Client: The target is a CdiI immunity protein domain-containing protein from Streptomyces.

Target sequence: MSSRKFRPSSIPHFSAEAGGIGEFFTLSLSVEFIDDVPIYKSYIVRNPKSPDARNLREALEYLLRERPATDDDWAELTGVRFWGDDHLYAYLQDLYDYIYGDRKEPPESPDDAPPLGYGV

Starting minibinder: LHIRIVATVLSEMSRHARNPGGAEELSILADGFYAHIEDPEMRRSYFRDFGEEGYQLLRDRVQQKREAAR

This is the structural model for those sequences.
């Protein structure tokens, strides 16, 4: 129990040779992600059977279900610092809902403002 | 394939836009990528992957980044 540590390879399909989505997290989910998410959504909606679309969905569902990464783990993975674990997973939920669900607006960037009740 | 290229280029454009002295690098990258997505063969390939509407969003975003460099 105490020896369990988050590993990026535990995310489904992170290192897969075909349809791997590791670079989505390390390159695309950075500070500028919210500004570019509509472009990524256009690809996903148009290519729902693609490995990228299926594998990203499964990866996000895993992350939201298991919450395996702390905010610190996420900053090491992506270079993006959130205002704690709850802020990180609220962002990931909004991202999932925007790409795969019914949310109409892209998720808010962590650089715009912390959620109410966080930090300063 | 194209989503990975888009993610990489847009991320680099944003990095240059935020860095002191990055305007020249941003302008070069944005101009080059704009020419790339306007190449007839590439345009057809991006239309296939993103649709016409998604392609227009991409083009608009690249142009927005170009204007930020000015």
């Amino acid at each position: 129990m105490s020896s369990r540590k988050f590993r990026p390879s535990s995310i489904p399909h992170f290192s897969a040779e075909a349809g791997g989505i590791g670079e989505f997290f390390t390159l695309s989910l950075s500070v500028e992600f919210i500004d570019d998410v509509p472009i990524y959504k256009s690809y996903i909606v148009r290519n729902p059977k693609s490995p990228d679309a299926r594998n990203l969905r499964e990866a996000l569902e895993y992350l939201l279900r298991e919450r395996p990464a702390t905010d610190d783990d996420w900053a090491e993975l992506t270079g993006v610092r959130f205002w704690g674990d709850d802020h990180l997973y609220a962002y990931l939920q909004d991202l999932y809902d925007y790409i795969y669900g019914d949310r109409k607006e892209p998720p808010e960037s962590p650089d715009d403002a912390p959620p109410l009740g966080y930090g300063v | 394939l194209h989503i990975r290229i888009v993610a990489t280029v847009l991320s680099e454009m944003s990095r240059h836009a935020r860095n002191p002295g990055g305007a020249e690098e941003l302008s070069i990258l944005a101009d080059g990528f704009y020419a790339h997505i306007e190449d007839p063969e590439m345009r057809r390939s991006y239309f296939r992957d993103f649709g016409e509407e998604g392609y227009q969003l991409l083009r608009d975003r690249v142009q927005q980044k170009r204007e930020a460099a000015r």

Consultant: Every structure here is a computer model, and every binding outcome a prediction, not a measurement.

Client: What does the binder substitution R61Y do in round one?

Consultant: The modelled interaction gets weaker. Arg61, on helix 4, forms salt bridges with the target's Glu32, Asp35 and Asp36, an acidic patch that neutral tyrosine probably suits less well. The variant has no reliable pose, and the starting design remains the parent.

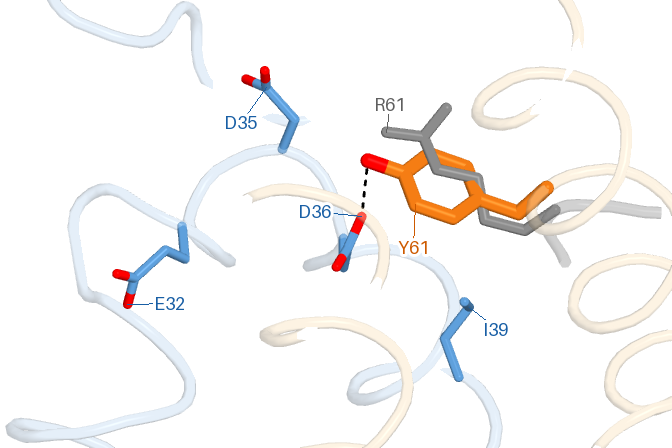
R61Y with target Glu32, Asp35, Asp36 and Ile39, showing the old side chain in gray, the new in orange and target residues in blue. The close-ups each come from a single predicted structure, whose polar contacts are dashed; the description keeps to bonds found in a majority of the models.

Client: And R18M+D49Q?

Consultant: It is far inferior by the score, with no dependable placement. In the parent, Arg18 pairs with target Glu32, while Asp49 rests against target Tyr43 and makes a backbone hydrogen bond to Asn47. Disturbing either site could be responsible.

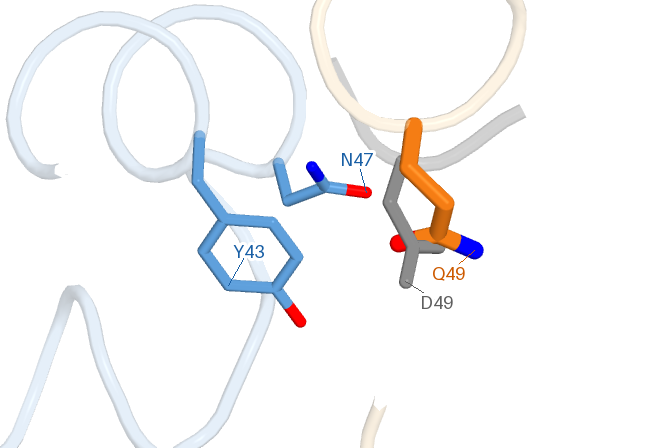
D49Q with target Tyr43 and Asn47.

Client: What about A7F+S11L, on helix 1?

Consultant: That is predicted to be harmful. Ala7 sits against target Tyr40, and Ser11 grazes target Leu27. Larger side chains may crowd this face, though the variant's pose is uncertain.

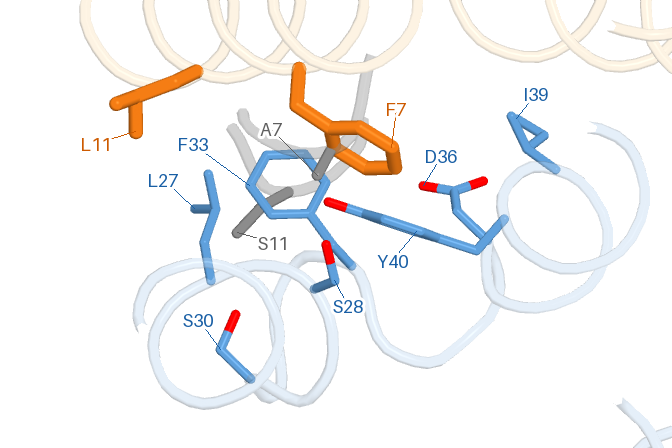
A7F+S11L with target Leu27, Ser28, Ser30, Phe33, Asp36, Ile39 and Tyr40.

Client: How does R18V fare?

Consultant: The modelled interaction weakens, and the placement is unclear. Short, nonpolar valine cannot reproduce arginine's salt bridge with target Glu32 and may offer little in exchange.

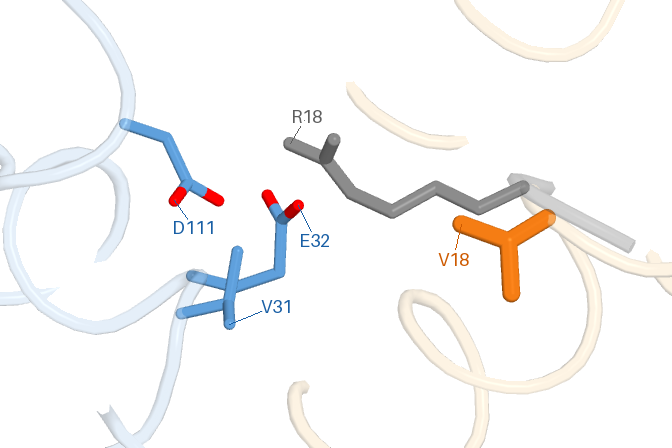
R18V, laid onto the parent's pose, with target Val31, Glu32 and Asp111.

Client: And F50L, on helix 3?

Consultant: It is predicted to be very harmful. Phe50 lies against target Ile39 and Tyr43. Leucine is also hydrophobic, so phenylalanine's size and flat shape probably matter, although no trustworthy pose confirms this.

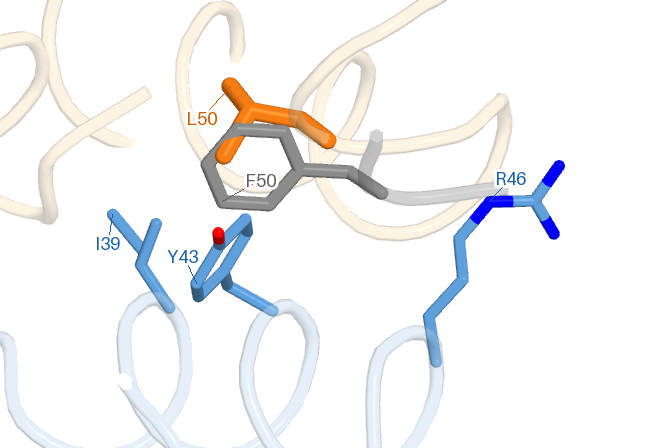
F50L with target Ile39, Tyr43 and Arg46.

Client: What does F47I do on that helix?

Consultant: The modelled interaction gets stronger, making this the new parent. Either side chain only brushes target Arg46, so local contacts don't explain the gain. Elsewhere, binder Ile3 picks up contact with target Asp52.

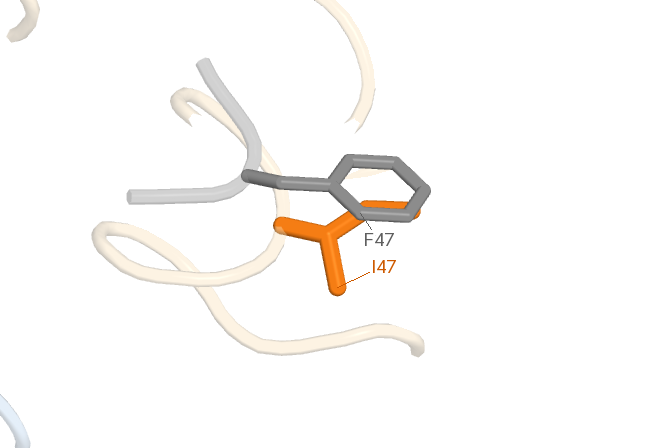
F47I, with no target residue close enough to draw.

Client: Round seven is I3F+R15V. What happens?

Consultant: It is predicted to be harmless but about level, so the parent stays. On helix 1, Phe3 meets target Tyr40, Tyr43 and Asp52 just as isoleucine does, and position 15 hardly reaches target Leu27 either way.

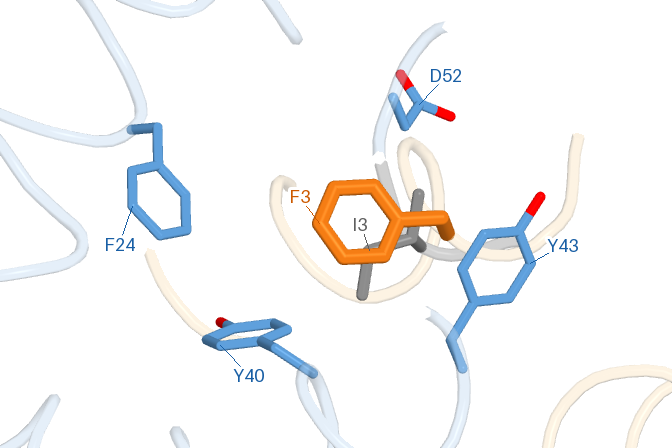
I3F with target Phe24, Tyr40, Tyr43 and Asp52.

Client: And L10A+L57F?

Consultant: The modelled interaction gets much weaker, without a credible pose. Leu10 on helix 1 contacts target Asp36, and Leu57 on helix 4 contacts target Pro38. Alanine may leave a gap, phenylalanine may crowd, or both.

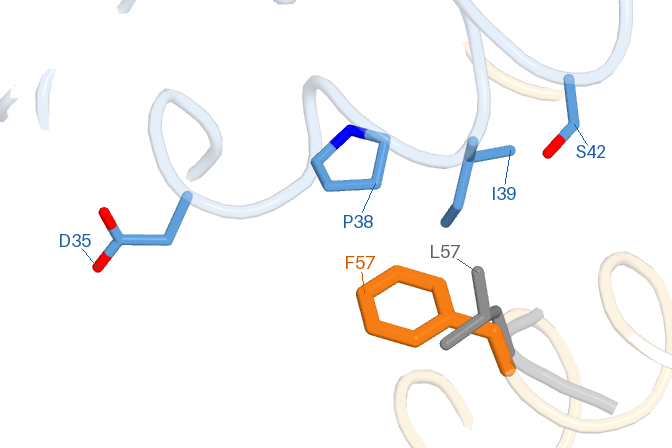
L57F with target Asp35, Pro38, Ile39 and Ser42.

Client: How about I3F+A23R+S27R?

Consultant: Superior by the score, it becomes the parent. Phe3 keeps isoleucine's contacts and adds target Phe24, while binder Ser11 gains a hydrogen bond to target Leu27's backbone. Positions 23 and 27, on helix 2, make no lasting target contact before or after. An aromatic ring plausibly suits aromatic neighbours, but I3F brings no gain alongside R15V, so it cannot take sole credit.

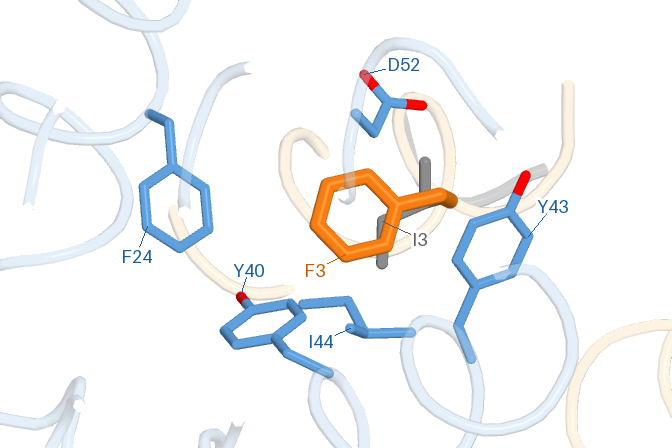
I3F with target Phe24, Tyr40, Tyr43, Ile44 and Asp52.

Client: What comes of F3K+L58K+R61E?

Consultant: It is far inferior by the score and cannot be placed reliably. Lysines put charge where Phe3 meets the target's aromatic rings and Leu58 meets its Ile39. Glu61 reverses the charge facing the acidic patch, probably causing repulsion. Any of these could contribute.

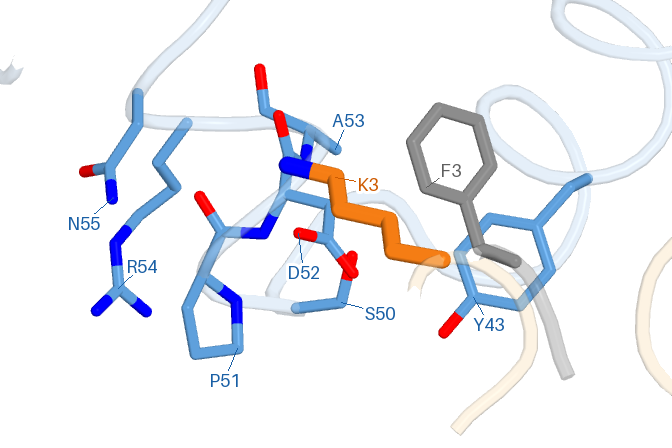
F3K, laid onto the parent's pose, with target Tyr43 and Ser50 through Asn55.

Client: And F3H+D49L+G54Q?

Consultant: The modelled interaction becomes much weaker, its geometry uncertain. Phe3 and Asp49 both touch target Tyr43, so that packing may suffer. Gly54 skims target Ser42, where glutamine might lack room.

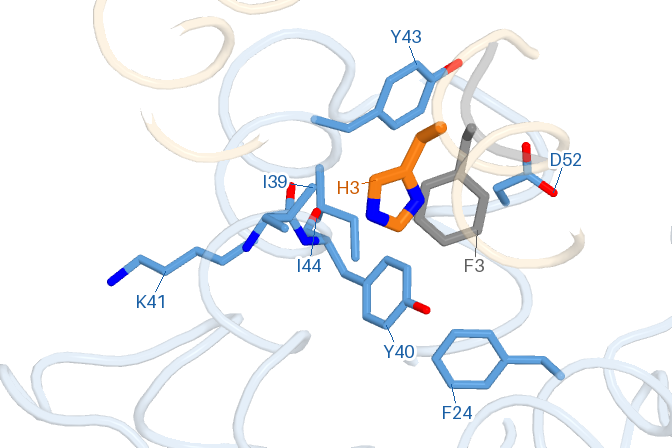
F3H, laid onto the parent's pose, with target residues including Phe24, Tyr40, Tyr43 and Asp52.

Client: What about F3A+R4W+L58K?

Consultant: This is predicted to be very harmful, with no convincing pose. Alanine removes Phe3's ring, tryptophan cannot keep Arg4's salt bridge with target Asp52, and lysine brings charge toward target Ile39. Their effects cannot be separated.

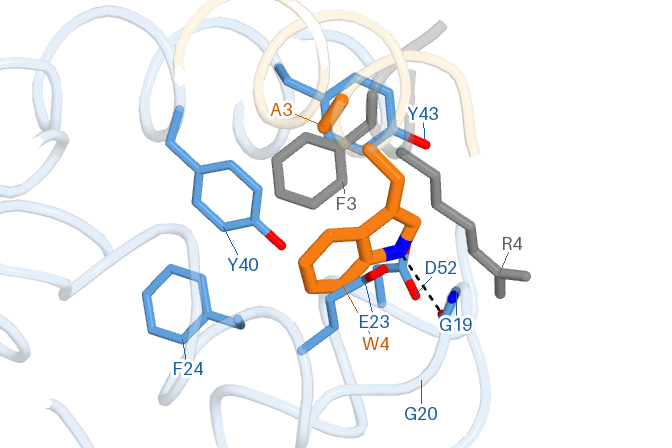
F3A+R4W with target Gly19, Gly20, Glu23, Phe24, Tyr40, Tyr43 and Asp52.

Client: How does L1S+R18H do?

Consultant: The modelled interaction strengthens, and both substitutions carry forward. At the binder's tip, Leu1 has no stable contact, whereas Ser1 hydrogen-bonds to target Asp52. Arg18 by now only grazes target Ser30, while His18 settles against Glu32. Either gain may offset losing binder Ser11's hydrogen bond to target Leu27.

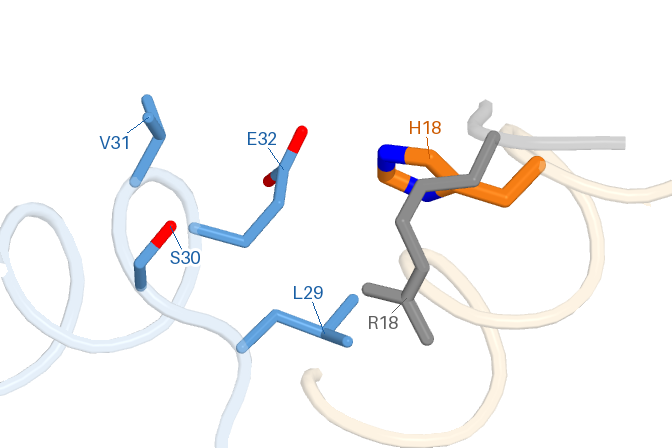
R18H with target Leu29, Ser30, Val31 and Glu32.

Client: And F3M+F50L+R61N?

Consultant: By the score, it is far inferior. Met3 and Leu50 retain their predecessors' packing partners, but Asn61 trades the acidic patch's salt bridges for a hydrogen bond to target Asp36. Binder Arg4 also loses its bonds to target Gly19 and Asp52, pairing with Glu17 instead. Lost charge pairing may contribute, and F50L is already predicted to be very harmful alone.

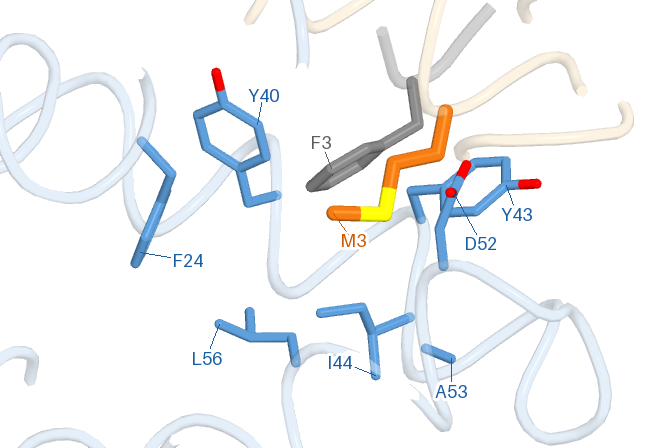
F3M with target Phe24, Tyr40, Tyr43, Ile44, Asp52, Ala53 and Leu56.

Client: What happens with L10Y+F50Y+L58E?

Consultant: The modelled interaction gets much weaker, and no pose is dependable. Leu10 fits against target Asp36 and Tyr40, where tyrosine may be too bulky. Phe50 and Leu58 share target Ile39, a nonpolar partner probably ill suited to a hydroxyl or a charge.

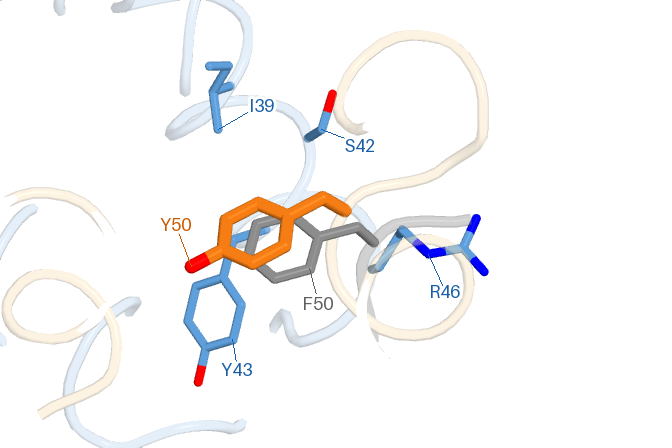
F50Y with target Ile39, Ser42, Tyr43 and Arg46.

Client: And R4K+G51Q+L57V?

Consultant: It is predicted to be very harmful, leaving the placement unresolved. Lysine keeps Arg4's charge but may not bridge target Asp52 and Gly19's backbone. Glutamine could strain the binder loop where Gly51 brushes target Arg46, and valine may fall short of Leu57's partner, target Pro38.

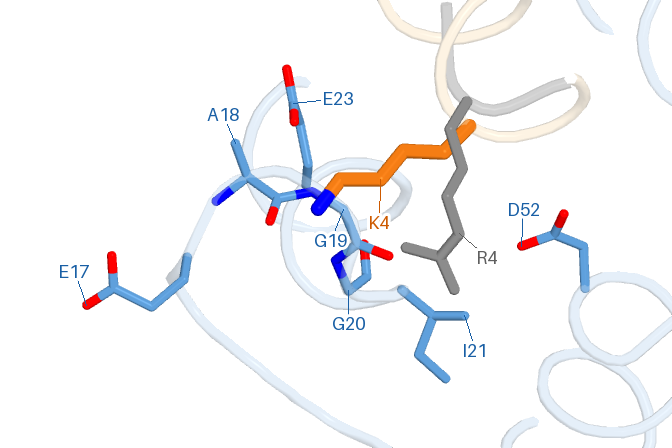
R4K, laid onto the parent's pose, with target Glu17 through Ile21, Glu23 and Asp52.

Client: Which design ranks highest?

Consultant: The one from round thirteen, far superior to the start by the score and confidently modelled. It carries L1S+I3F+R18H+A23R+S27R+F47I.

Its sequence: SHFRIVATVLSEMSRHAHNPGGREELRILADGFYAHIEDPEMRRSYIRDFGEEGYQLLRDRVQQKREAAR

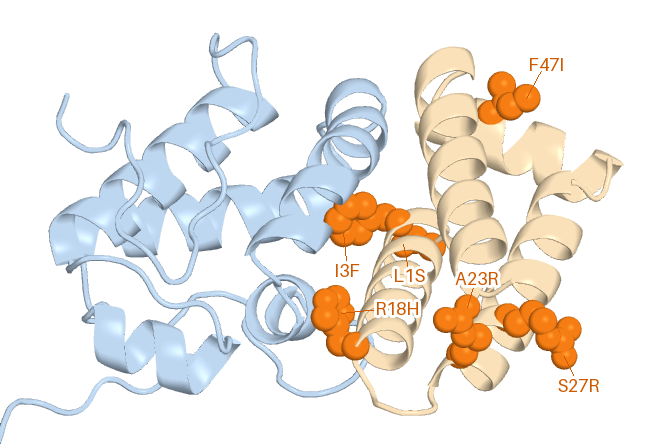
The final complex, with the target pale blue, the binder pale orange and side chains differing from the start as orange spheres.

Client: What does this target want from a binder?

Consultant: The predictions favor phenylalanine at binder position 50, against target Ile39 and Tyr43, and arginine at 61, facing target Glu32, Asp35 and Asp36. Single substitutions support both, as well as isoleucine at 47, whose benefit is unexplained.

Combined substitutions suggest, less firmly, phenylalanine at 3 beside the target's tyrosines, arginine at 4 and serine at 1 near its Asp52, and histidine at 18 beside its Glu32. They also favor keeping small residues at binder positions 7 and 11, aspartate at 49, and leucines at 10, 57 and 58.

The predictions argue against leucine at 50, valine at 18, losing the positive charge at 61, and putting charges at the hydrophobic positions 3 and 58.